# A nanobody against a zinc-binding dehydrogenase

The starting design is a 125-residue nanobody that sits with all three CDR loops against a zinc-binding dehydrogenase from Micrococcales. None of these binders was made or tested, and structures and outcomes alike are computed.

Target sequence: MIWSGFTGAYRTAAVVPAEQLTPVPVGVSLEQAACIPVAGGTAYSALKQLKVAPADVVLIHAAAGGVGSAAVQIAQALGAGVIGTASEDNQDYLRELGAFPVVYGPGLAERVRAAAEETGPVTAVLDAVGTEESVAATMELLPDRSRAVTTVPDRQSQEAGIAKVRLEDGRVWEAAALAAEGLLTFTISQRFPLIEAAEALEASRTGHVRGKIVLFP

Starting nanobody: QVQLQESGGGLVQAGGSLRLSCAASGHIPRSLLMGWFRQAPGKEREFVGAILPVVDFESYADSVKDRFTISRDNAKNTVYLEMNNLKPEDTAVYYCAAFRRGWARRRGEYDIHYWGQGTQVTVSS

Folding the sequences together gives this model.
Amino acid sequence: MIWSGFTGAYRTAAVVPAEQLTPVPVGVSLEQAACIPVAGGTAYSALKQLKVAPADVVLIHAAAGGVGSAAVQIAQALGAGVIGTASEDNQDYLRELGAFPVVYGPGLAERVRAAAEETGPVTAVLDAVGTEESVAATMELLPDRSRAVTTVPDRQSQEAGIAKVRLEDGRVWEAAALAAEGLLTFTISQRFPLIEAAEALEASRTGHVRGKIVLFP
Amino acid sequence: QVQLQESGGGLVQAGGSLRLSCAASGHIPRSLLMGWFRQAPGKEREFVGAILPVVDFESYADSVKDRFTISRDNAKNTVYLEMNNLKPEDTAVYYCAAFRRGWARRRGEYDIHYWGQGTQVTVSS
């Protein structure tokens, strides 16, 4: 069973309301299932809100993170092309996921335009980082901001007309179904004992983490 | 072997409607997109609409959105295309396909696993 609290505690017993549980899909490991509630559900919700189609090229900011890497895979399952932004160290990772990788930093919009020579022009954006740079790049690259969403709704995003991802649509079941069919696989970069939670949070704060960090008892 | 068989094409007046069917003769993985492409005379084949069966996610080309609807009947192993408010520019051969986007960086490249034979739709003015 998938519970949205502590997904890294698969061996601990708990009594929880049944309506908070989603069954672990057949053929999905418990480590994979732990990543579904937030990363998988958020990514699916974002792409559904954008109505992503095979003709789209989706630009995903912070594509190496948990939400970002799930969104790369889901967008490809929907038949779309993907351009992903990440640190230099994550370029090969994005390529292996099937995205056209682009490094963050000055000149971001120009590098995305160069990638678009291969993929076609950007038609939709998921912003999983919400920085001045990512918002500015979105504004420069995507004239129709109704085709952009963010997981980090701030004043800049609102002023640019970039909607927040609506998690209320509840897409845990769909993310689980995608995982069961092999269309969605999470990279688990680090595992921490529960007693080392402060170290896990610090690793998460560096912004260099690929995929997900998992806590275990 | 899986075969896709289209039916329901024909001649219709502008503003009219048609329903195309695509029956599959075997199992198609739920992880493949199921959908429709079309080819007008002298033009390249273009995407019309698709559904991803595992999550029932529908998508459409801009030229047909709000006029065309894709649906499935799992019991009959059949995908439908409901075409409403038809226009002369919708005249084409319509092909059913099971496909995915391959690991390709080029726009419009699809990995087509199965094709149908096509059905003619003609919209007269």
């Amino acid at each position: 069973m998938i519970w949205s609290g502590f997904t890294g505690a698969y061996r601990t017993a708990a009594v929880v309301p049944a309506e908070q549980l989603t069954p672990v899909p057949v053929g999905v490991s418990l480590e994979q299932a732990a990543c579904i509630p937030v990363a998988g559900g958020t990514a699916y919700s974002a792409l559904k809100q954008l109505k992503v189609a095979p003709a789209d090229v989706v630009l995903i900011h912070a594509a190496a993170g948990g939400v970002g890497s799930a969104a790369v895979q889901i967008a490809q399952a929907l038949g779309a092309g993907v351009i992903g932004t990440a640190s230099e160290d994550n370029q090969d990772y994005l390529r292996e996921l099937g995205a056209f990788p682009v490094v963050y930093g000055p000149g971001l919009a120009e590098r995305v335009r160069a990638a678009a020579e291969e993929t076609g022009p950007v038609t939709a954006v998921l912003d999983a980082v919400g920085t001045e740079e990512s918002v500015a790049a979105t504004m420069e690259l995507l004239p129709d901001r109704s085709r952009a969403v963010t997981t980090v709704p701030d004043r800049q995003s609102q002023e640019a007309g970039i909607a927040k991802v609506r998690l209320e649509d509840g897409r845990v079941w769909e993310a689980a179904a995608l995982a069961a069919e092999g269309l969605l696989t999470f990279t688990i970069s680090q595992r921490f004992p529960l007693i080392e939670a402060a170290e896990a949070l610090e690793a998460s704060r560096t912004g260099h983490v690929r995929g997900k960090i998992v806590l275990f008892p | 072997q899986v075969q896709l068989q289209e039916s329901g094409g024909g001649l219709v007046q502008a503003g009219g409607s048609l329903r195309l069917s695509c029956a599959a003769s075997g199992h198609i993985p739920r992880s493949l997109l199921m959908g429709w492409f079309r080819q007008a005379p002298g033009k390249e084949r273009e995407f019309v609409g698709a559904i991803l069966p595992v999550v029932d996610f529908e998508s459409y080309a801009d030229s047909v959105k709000d006029r065309f609807t894709i649906s499935r009947d799992n019991a009959k192993n059949t995908v439908y295309l409901e075409m409403n408010n038809l226009k002369p520019e919708d005249t084409a051969v319509y092909y059913c396909a099971a496909f995915r986007r391959g690991w390709a960086r080029r726009r419009g490249e699809y990995d087509i696993h199965y094709w149908g034979q096509g059905t003619q739709v003609t919209v007269s003015s």

Numbering is sequential along each chain, with no antibody scheme. CDR1 and CDR2 lie against the target helices bearing Tyr44, Leu78 and Glu181, while CDR3 reaches the target loops around Pro54, Gly79 and Gly98. Each step makes one nanobody mutation in the current lead, the best design so far.

## CDR2 and neighbouring CDR1

Problem 1. Is Phe57Tyr, in CDR2, harmful or helpful to the complex?

Solution. Helpful, by prediction, and it becomes the current lead. Phenylalanine touches target Tyr44, Leu47, Lys48, Lys51 and Leu78. Tyrosine keeps Lys48 and Leu78 and adds target Val52, hydrogen bonding to its backbone. The hydroxyl probably anchors the ring to this loop.

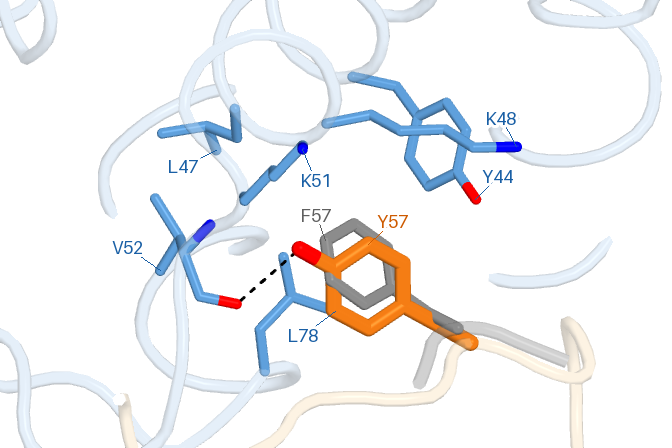
Phe57Tyr, with the old side chain gray, the new one orange and target residues, including Lys48, Val52 and Leu78, blue. Only one of the repeated predictions is pictured each time, with dashes for its possible hydrogen bonds; the discussion ignores those that don't recur across predictions.

Problem 2. Does Tyr57Asp improve or worsen binding?

Solution. It greatly worsens predicted binding, so Tyr57 stays. Aspartate forms a salt bridge with target Lys48 and a hydrogen bond with target Tyr44, but leaves Val52 and Leu78. These polar contacts apparently cannot replace the ring and its backbone bond.

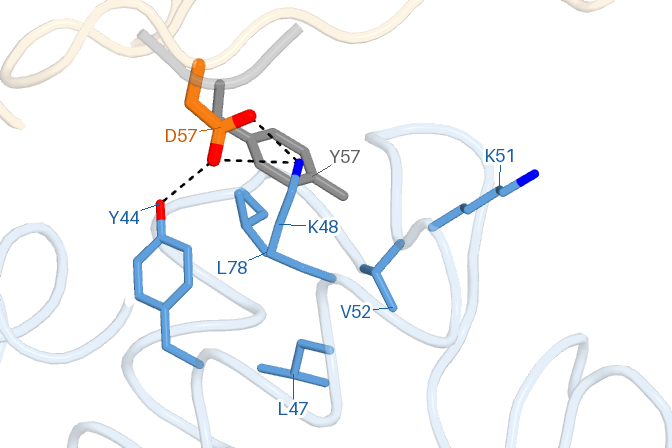
Tyr57Asp beside target Tyr44, Lys48 and Val52.

Problem 3. How would you rate Ala50Tyr, in CDR2?

Solution. Very harmful, the prediction suggests, and it is dropped. Alanine has no lasting target contact, and the variant cannot be placed reliably. There may be no room for a ring here.

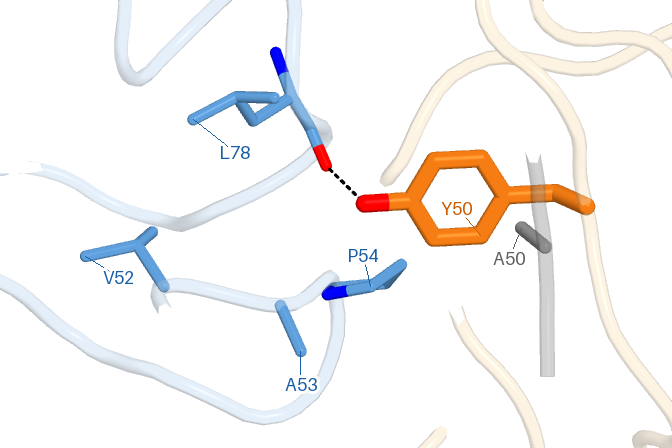
Ala50Tyr near target Val52, Ala53, Pro54 and Leu78.

Problem 4. Is Ser59Arg, in CDR2, harmful or helpful?

Solution. It is predicted to be very harmful, and Ser59 stays. Serine rests against target Ala53, whereas the arginine variant finds no dependable binding arrangement. A long, charged side chain may fit poorly against this loop.

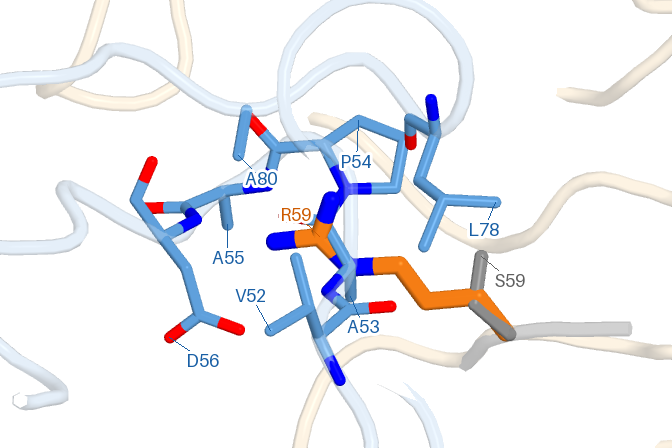
Ser59Arg, laid onto the earlier design's pose, near target Ala53, Pro54 and Asp56.

Problem 5. Can you tell whether Leu52Met, in CDR2, improves or worsens binding?

Solution. It worsens computed binding and is discarded. Leucine touches target Ala77, and methionine also reaches target Leu78. However, binder Leu33 loses Leu78 and binder Ser31 loses target Leu183, although binder Val54 gains target Leu178. The longer, flexible chain may displace its neighbours.

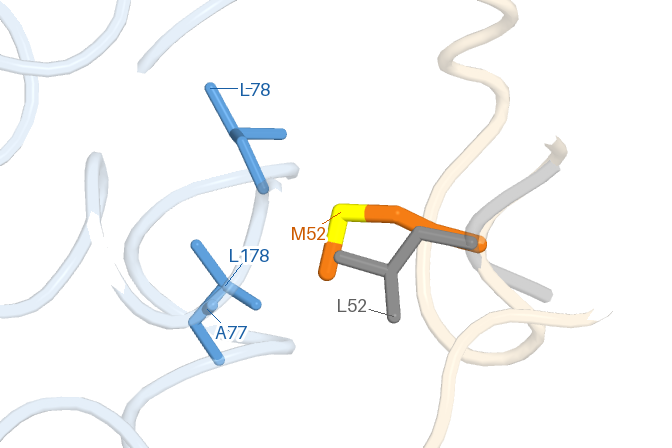
Leu52Met beside target Ala77, Leu78 and Leu178.

Problem 6. How does Leu33Phe, in CDR1, rate as a modification?

Solution. Very harmful in the model, so Leu33 stays. Phenylalanine keeps leucine's contact with target Leu78 and adds Gly79, but binder Leu52 loses target Ala77 and binder Arg101 loses target Gly81. The ring's bulk seems to disturb the surrounding fit.

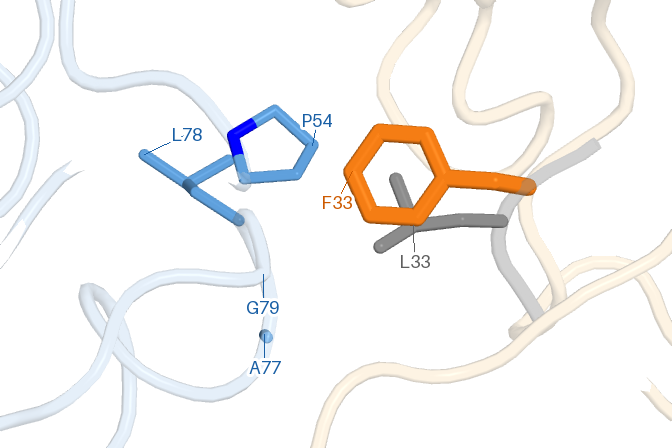
Leu33Phe beside target Ala77, Leu78 and Gly79.

## CDR3 and the helix-facing side of CDR2

Problem 7. Is Asp111Glu, in CDR3, harmful or helpful?

Solution. Neither; it is predicted to be roughly neutral and is not kept. Neither residue contacts the target consistently, so a longer chain with the same charge probably changes little.

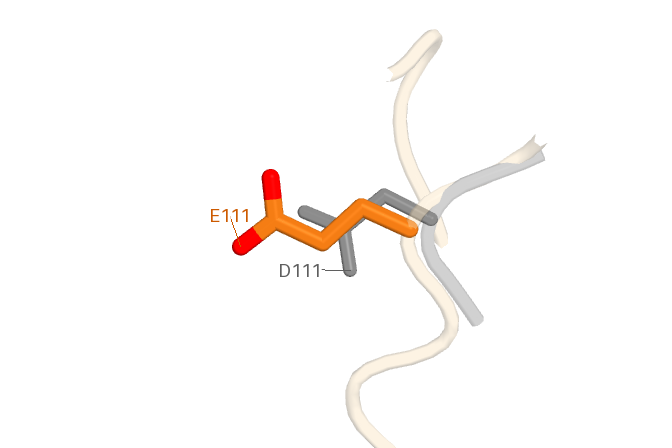
Asp111Glu, with no target residue near enough to draw.

Problem 8. Does Val54Tyr, in CDR2, improve or worsen binding?

Solution. It sharply worsens predicted binding and is dropped. Valine lies against target Ala177 and Glu181, while the tyrosine variant has no trustworthy placement. The ring is probably too large to sit against this helix.

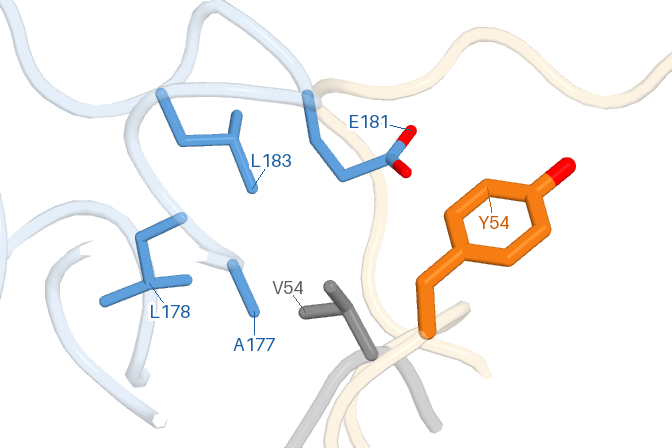
Val54Tyr beside target Ala177, Leu178 and Glu181.

Problem 9. How would you rate Tyr57Ser?

Solution. Very harmful, by prediction, and Tyr57 stays. The modelled complex is too uncertain to assign new contacts. Serine keeps a hydroxyl but is presumably too short to span target Lys48, Val52 and Leu78 as tyrosine does.

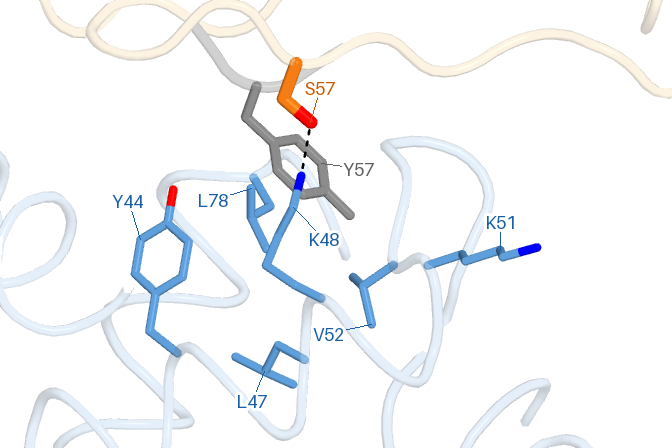
Tyr57Ser near target Lys48, Val52 and Leu78.

Problem 10. Is Arg101Tyr, in CDR3, harmful or helpful?

Solution. Neither; computed binding is about the same, and Arg101 stays. Arginine lies along target Gly79, Ala80 and Gly81, while tyrosine touches Gln76 and Gly79. Either can apparently cover this patch, suggesting that positive charge is not essential.

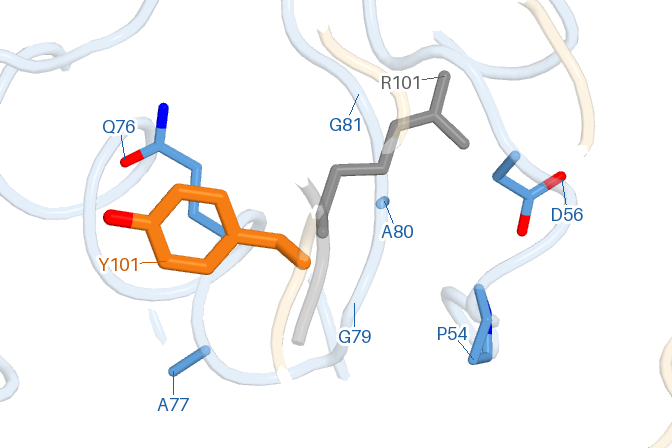
Arg101Tyr beside target Gln76, Gly79, Ala80 and Gly81.

Problem 11. Can you tell whether Leu52Ile improves or worsens binding?

Solution. It worsens predicted binding, so Leu52 stays. The side chain's contact moves from target Ala77 to Leu78, and binder Leu33 shifts from target Leu78 to Gly79. Gains elsewhere, at target Leu178 and Glu181, do not compensate. Like methionine, isoleucine may compete with Leu33 for the same surface.

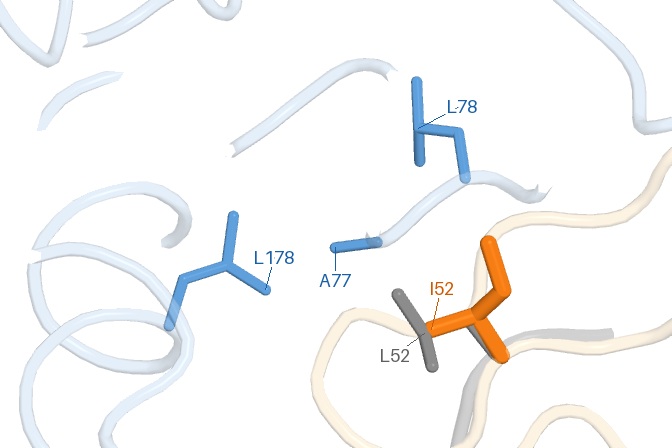
Leu52Ile beside target Ala77, Leu78 and Leu178.

Problem 12. How does Val54Ala rate as a modification?

Solution. Neutral, the prediction suggests, and it is not kept. Valine rests on target Ala177 and Glu181, whereas alanine only grazes these and Leu178. Binder Arg30 gains packing against Glu181, perhaps offsetting the loss.

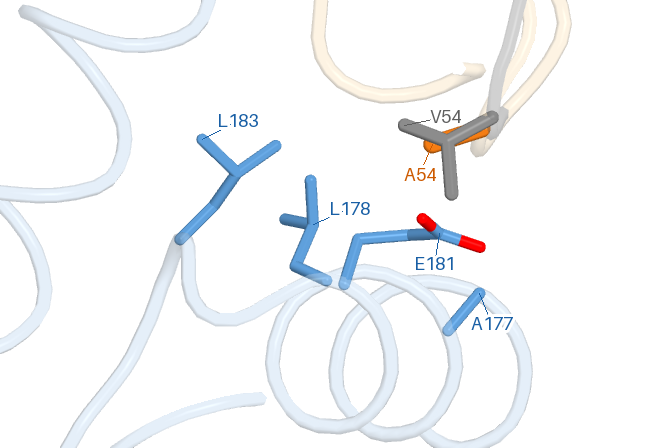
Val54Ala near target Ala177, Leu178 and Glu181.

## The middle of CDR3

Problem 13. Is Trp103Gly harmful or helpful to the complex?

Solution. Helpful in the model, and it joins Tyr57 in the current lead. Tryptophan leans on target Arg95 and Gly98, while glycine scarcely reaches Gly98. However, binder Arg101 gains contact with target Gln76 and a hydrogen bond to the backbone of target Gly79, and binder Arg106 bonds backbone to backbone with target Glu118. A small, flexible residue may let the loop settle closer.

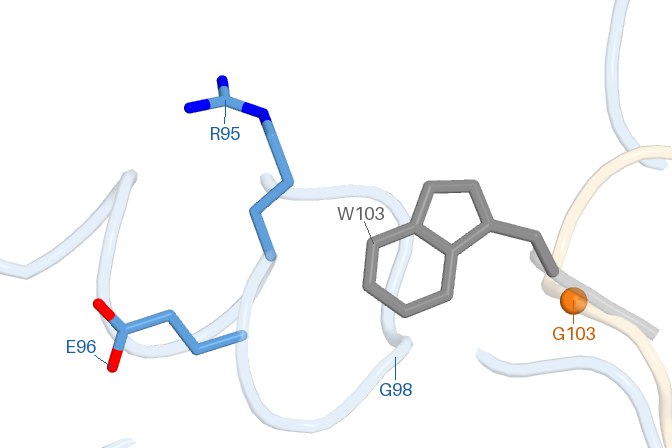
Trp103Gly near target Arg95, Glu96 and Gly98.

Problem 14. Does Ala104Tyr improve or worsen binding?

Solution. Neither; it looks neutral in the prediction, and Ala104 stays. Tyrosine keeps alanine's contacts with target Ala99 and Phe100 and adds Thr119. There seems to be room for a ring but little reward.

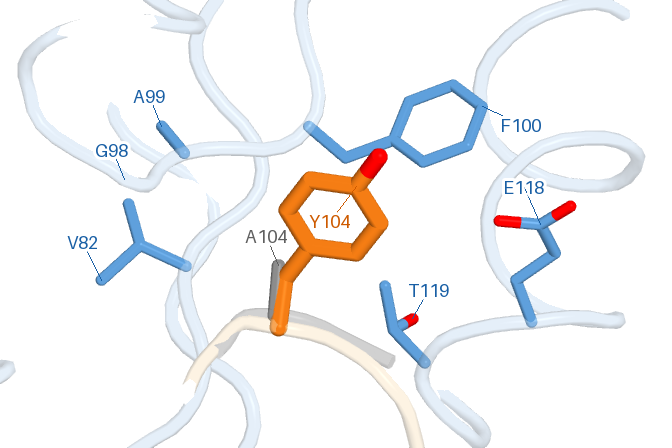
Ala104Tyr beside target Ala99, Phe100 and Thr119.

## The CDR2 face

Problem 15. How would you rate Tyr57Gln?

Solution. Harmful, by prediction, and it is discarded. Glutamine still touches target Lys48 and Leu78 and hydrogen bonds to Tyr44 and Lys48, but loses Val52. Binder Phe99 also leaves target Pro54. Keeping some packing may explain why it costs less than aspartate or serine.

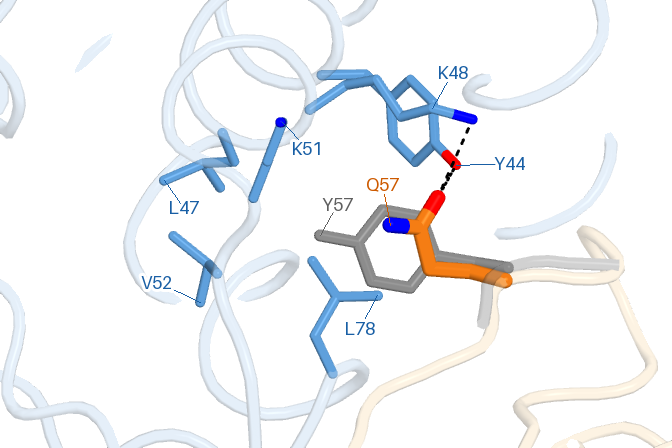
Tyr57Gln beside target Tyr44, Lys48, Val52 and Leu78.

Problem 16. With Gly103 in the binder, is Val54Ala harmful or helpful?

Solution. Neither; predicted binding is again about level, and Val54 stays. Alanine trades valine's packing on target Ala177 and Glu181 for glancing contact with these, Leu178 and Leu183. Binder Arg30 and Leu52 gain packing against target Glu181 and Leu183, respectively, and may compensate.

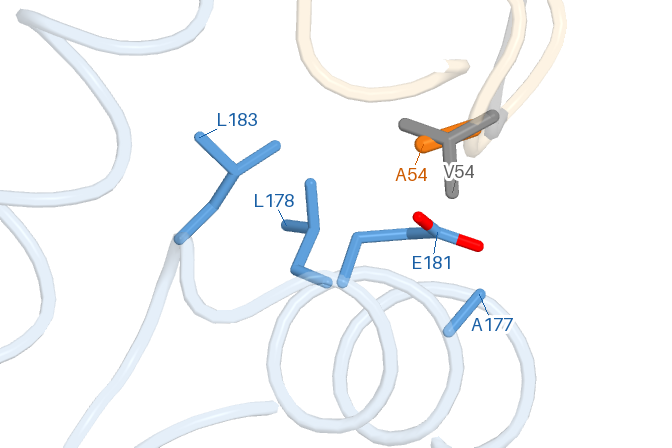
Val54Ala near target Ala177, Leu178, Glu181 and Leu183.

Problem 17. Does Ser59Asn improve or worsen binding?

Solution. It greatly worsens computed binding and is dropped. Both residues touch target Ala53, but binder Phe99 loses target Pro54 and binder Arg101 loses target Gln76. As with arginine, size may matter, though these contacts do not fully explain so large a fall.

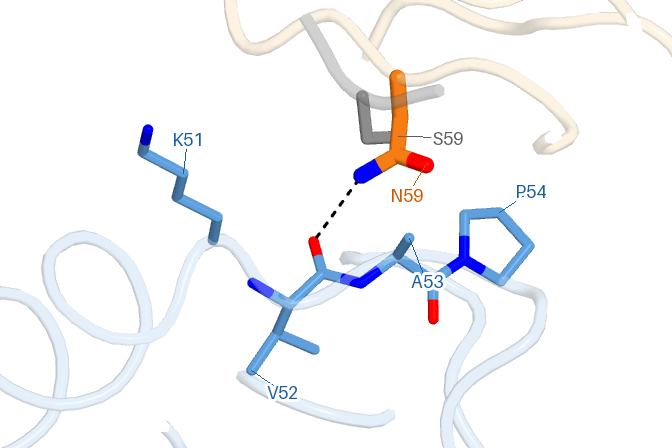
Ser59Asn beside target Val52, Ala53 and Pro54.

## The whole interface

The best design is Phe57Tyr+Trp103Gly. It is predicted to bind far better than the start, and its interface is modelled with confidence.

Final nanobody: QVQLQESGGGLVQAGGSLRLSCAASGHIPRSLLMGWFRQAPGKEREFVGAILPVVDYESYADSVKDRFTISRDNAKNTVYLEMNNLKPEDTAVYYCAAFRRGGARRRGEYDIHYWGQGTQVTVSS

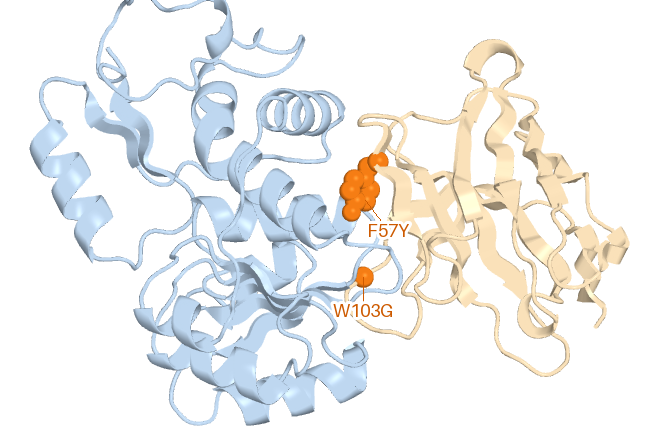
The final complex, with the target pale blue, the binder pale orange and Phe57Tyr+Trp103Gly marked by orange spheres.

The predictions favor tyrosine at binder position 57, with its ring against target Lys48 and Leu78 and a hydrogen bond to the Val52 backbone. They prefer leucines at binder positions 33 and 52, facing target Leu78 and Ala77, and small residues nearby: alanine at 50, valine or alanine at 54 and serine at 59. In CDR3 they favor glycine at 103, with binder Arg101 and Arg106 bonding to the target backbone, although positions 101 and 104 tolerate tyrosine.

They argue against bulky side chains at binder positions 33, 50, 54 and 59, against methionine or isoleucine at 52, and against trading the ring at 57 for a smaller polar group, even one that makes new hydrogen bonds.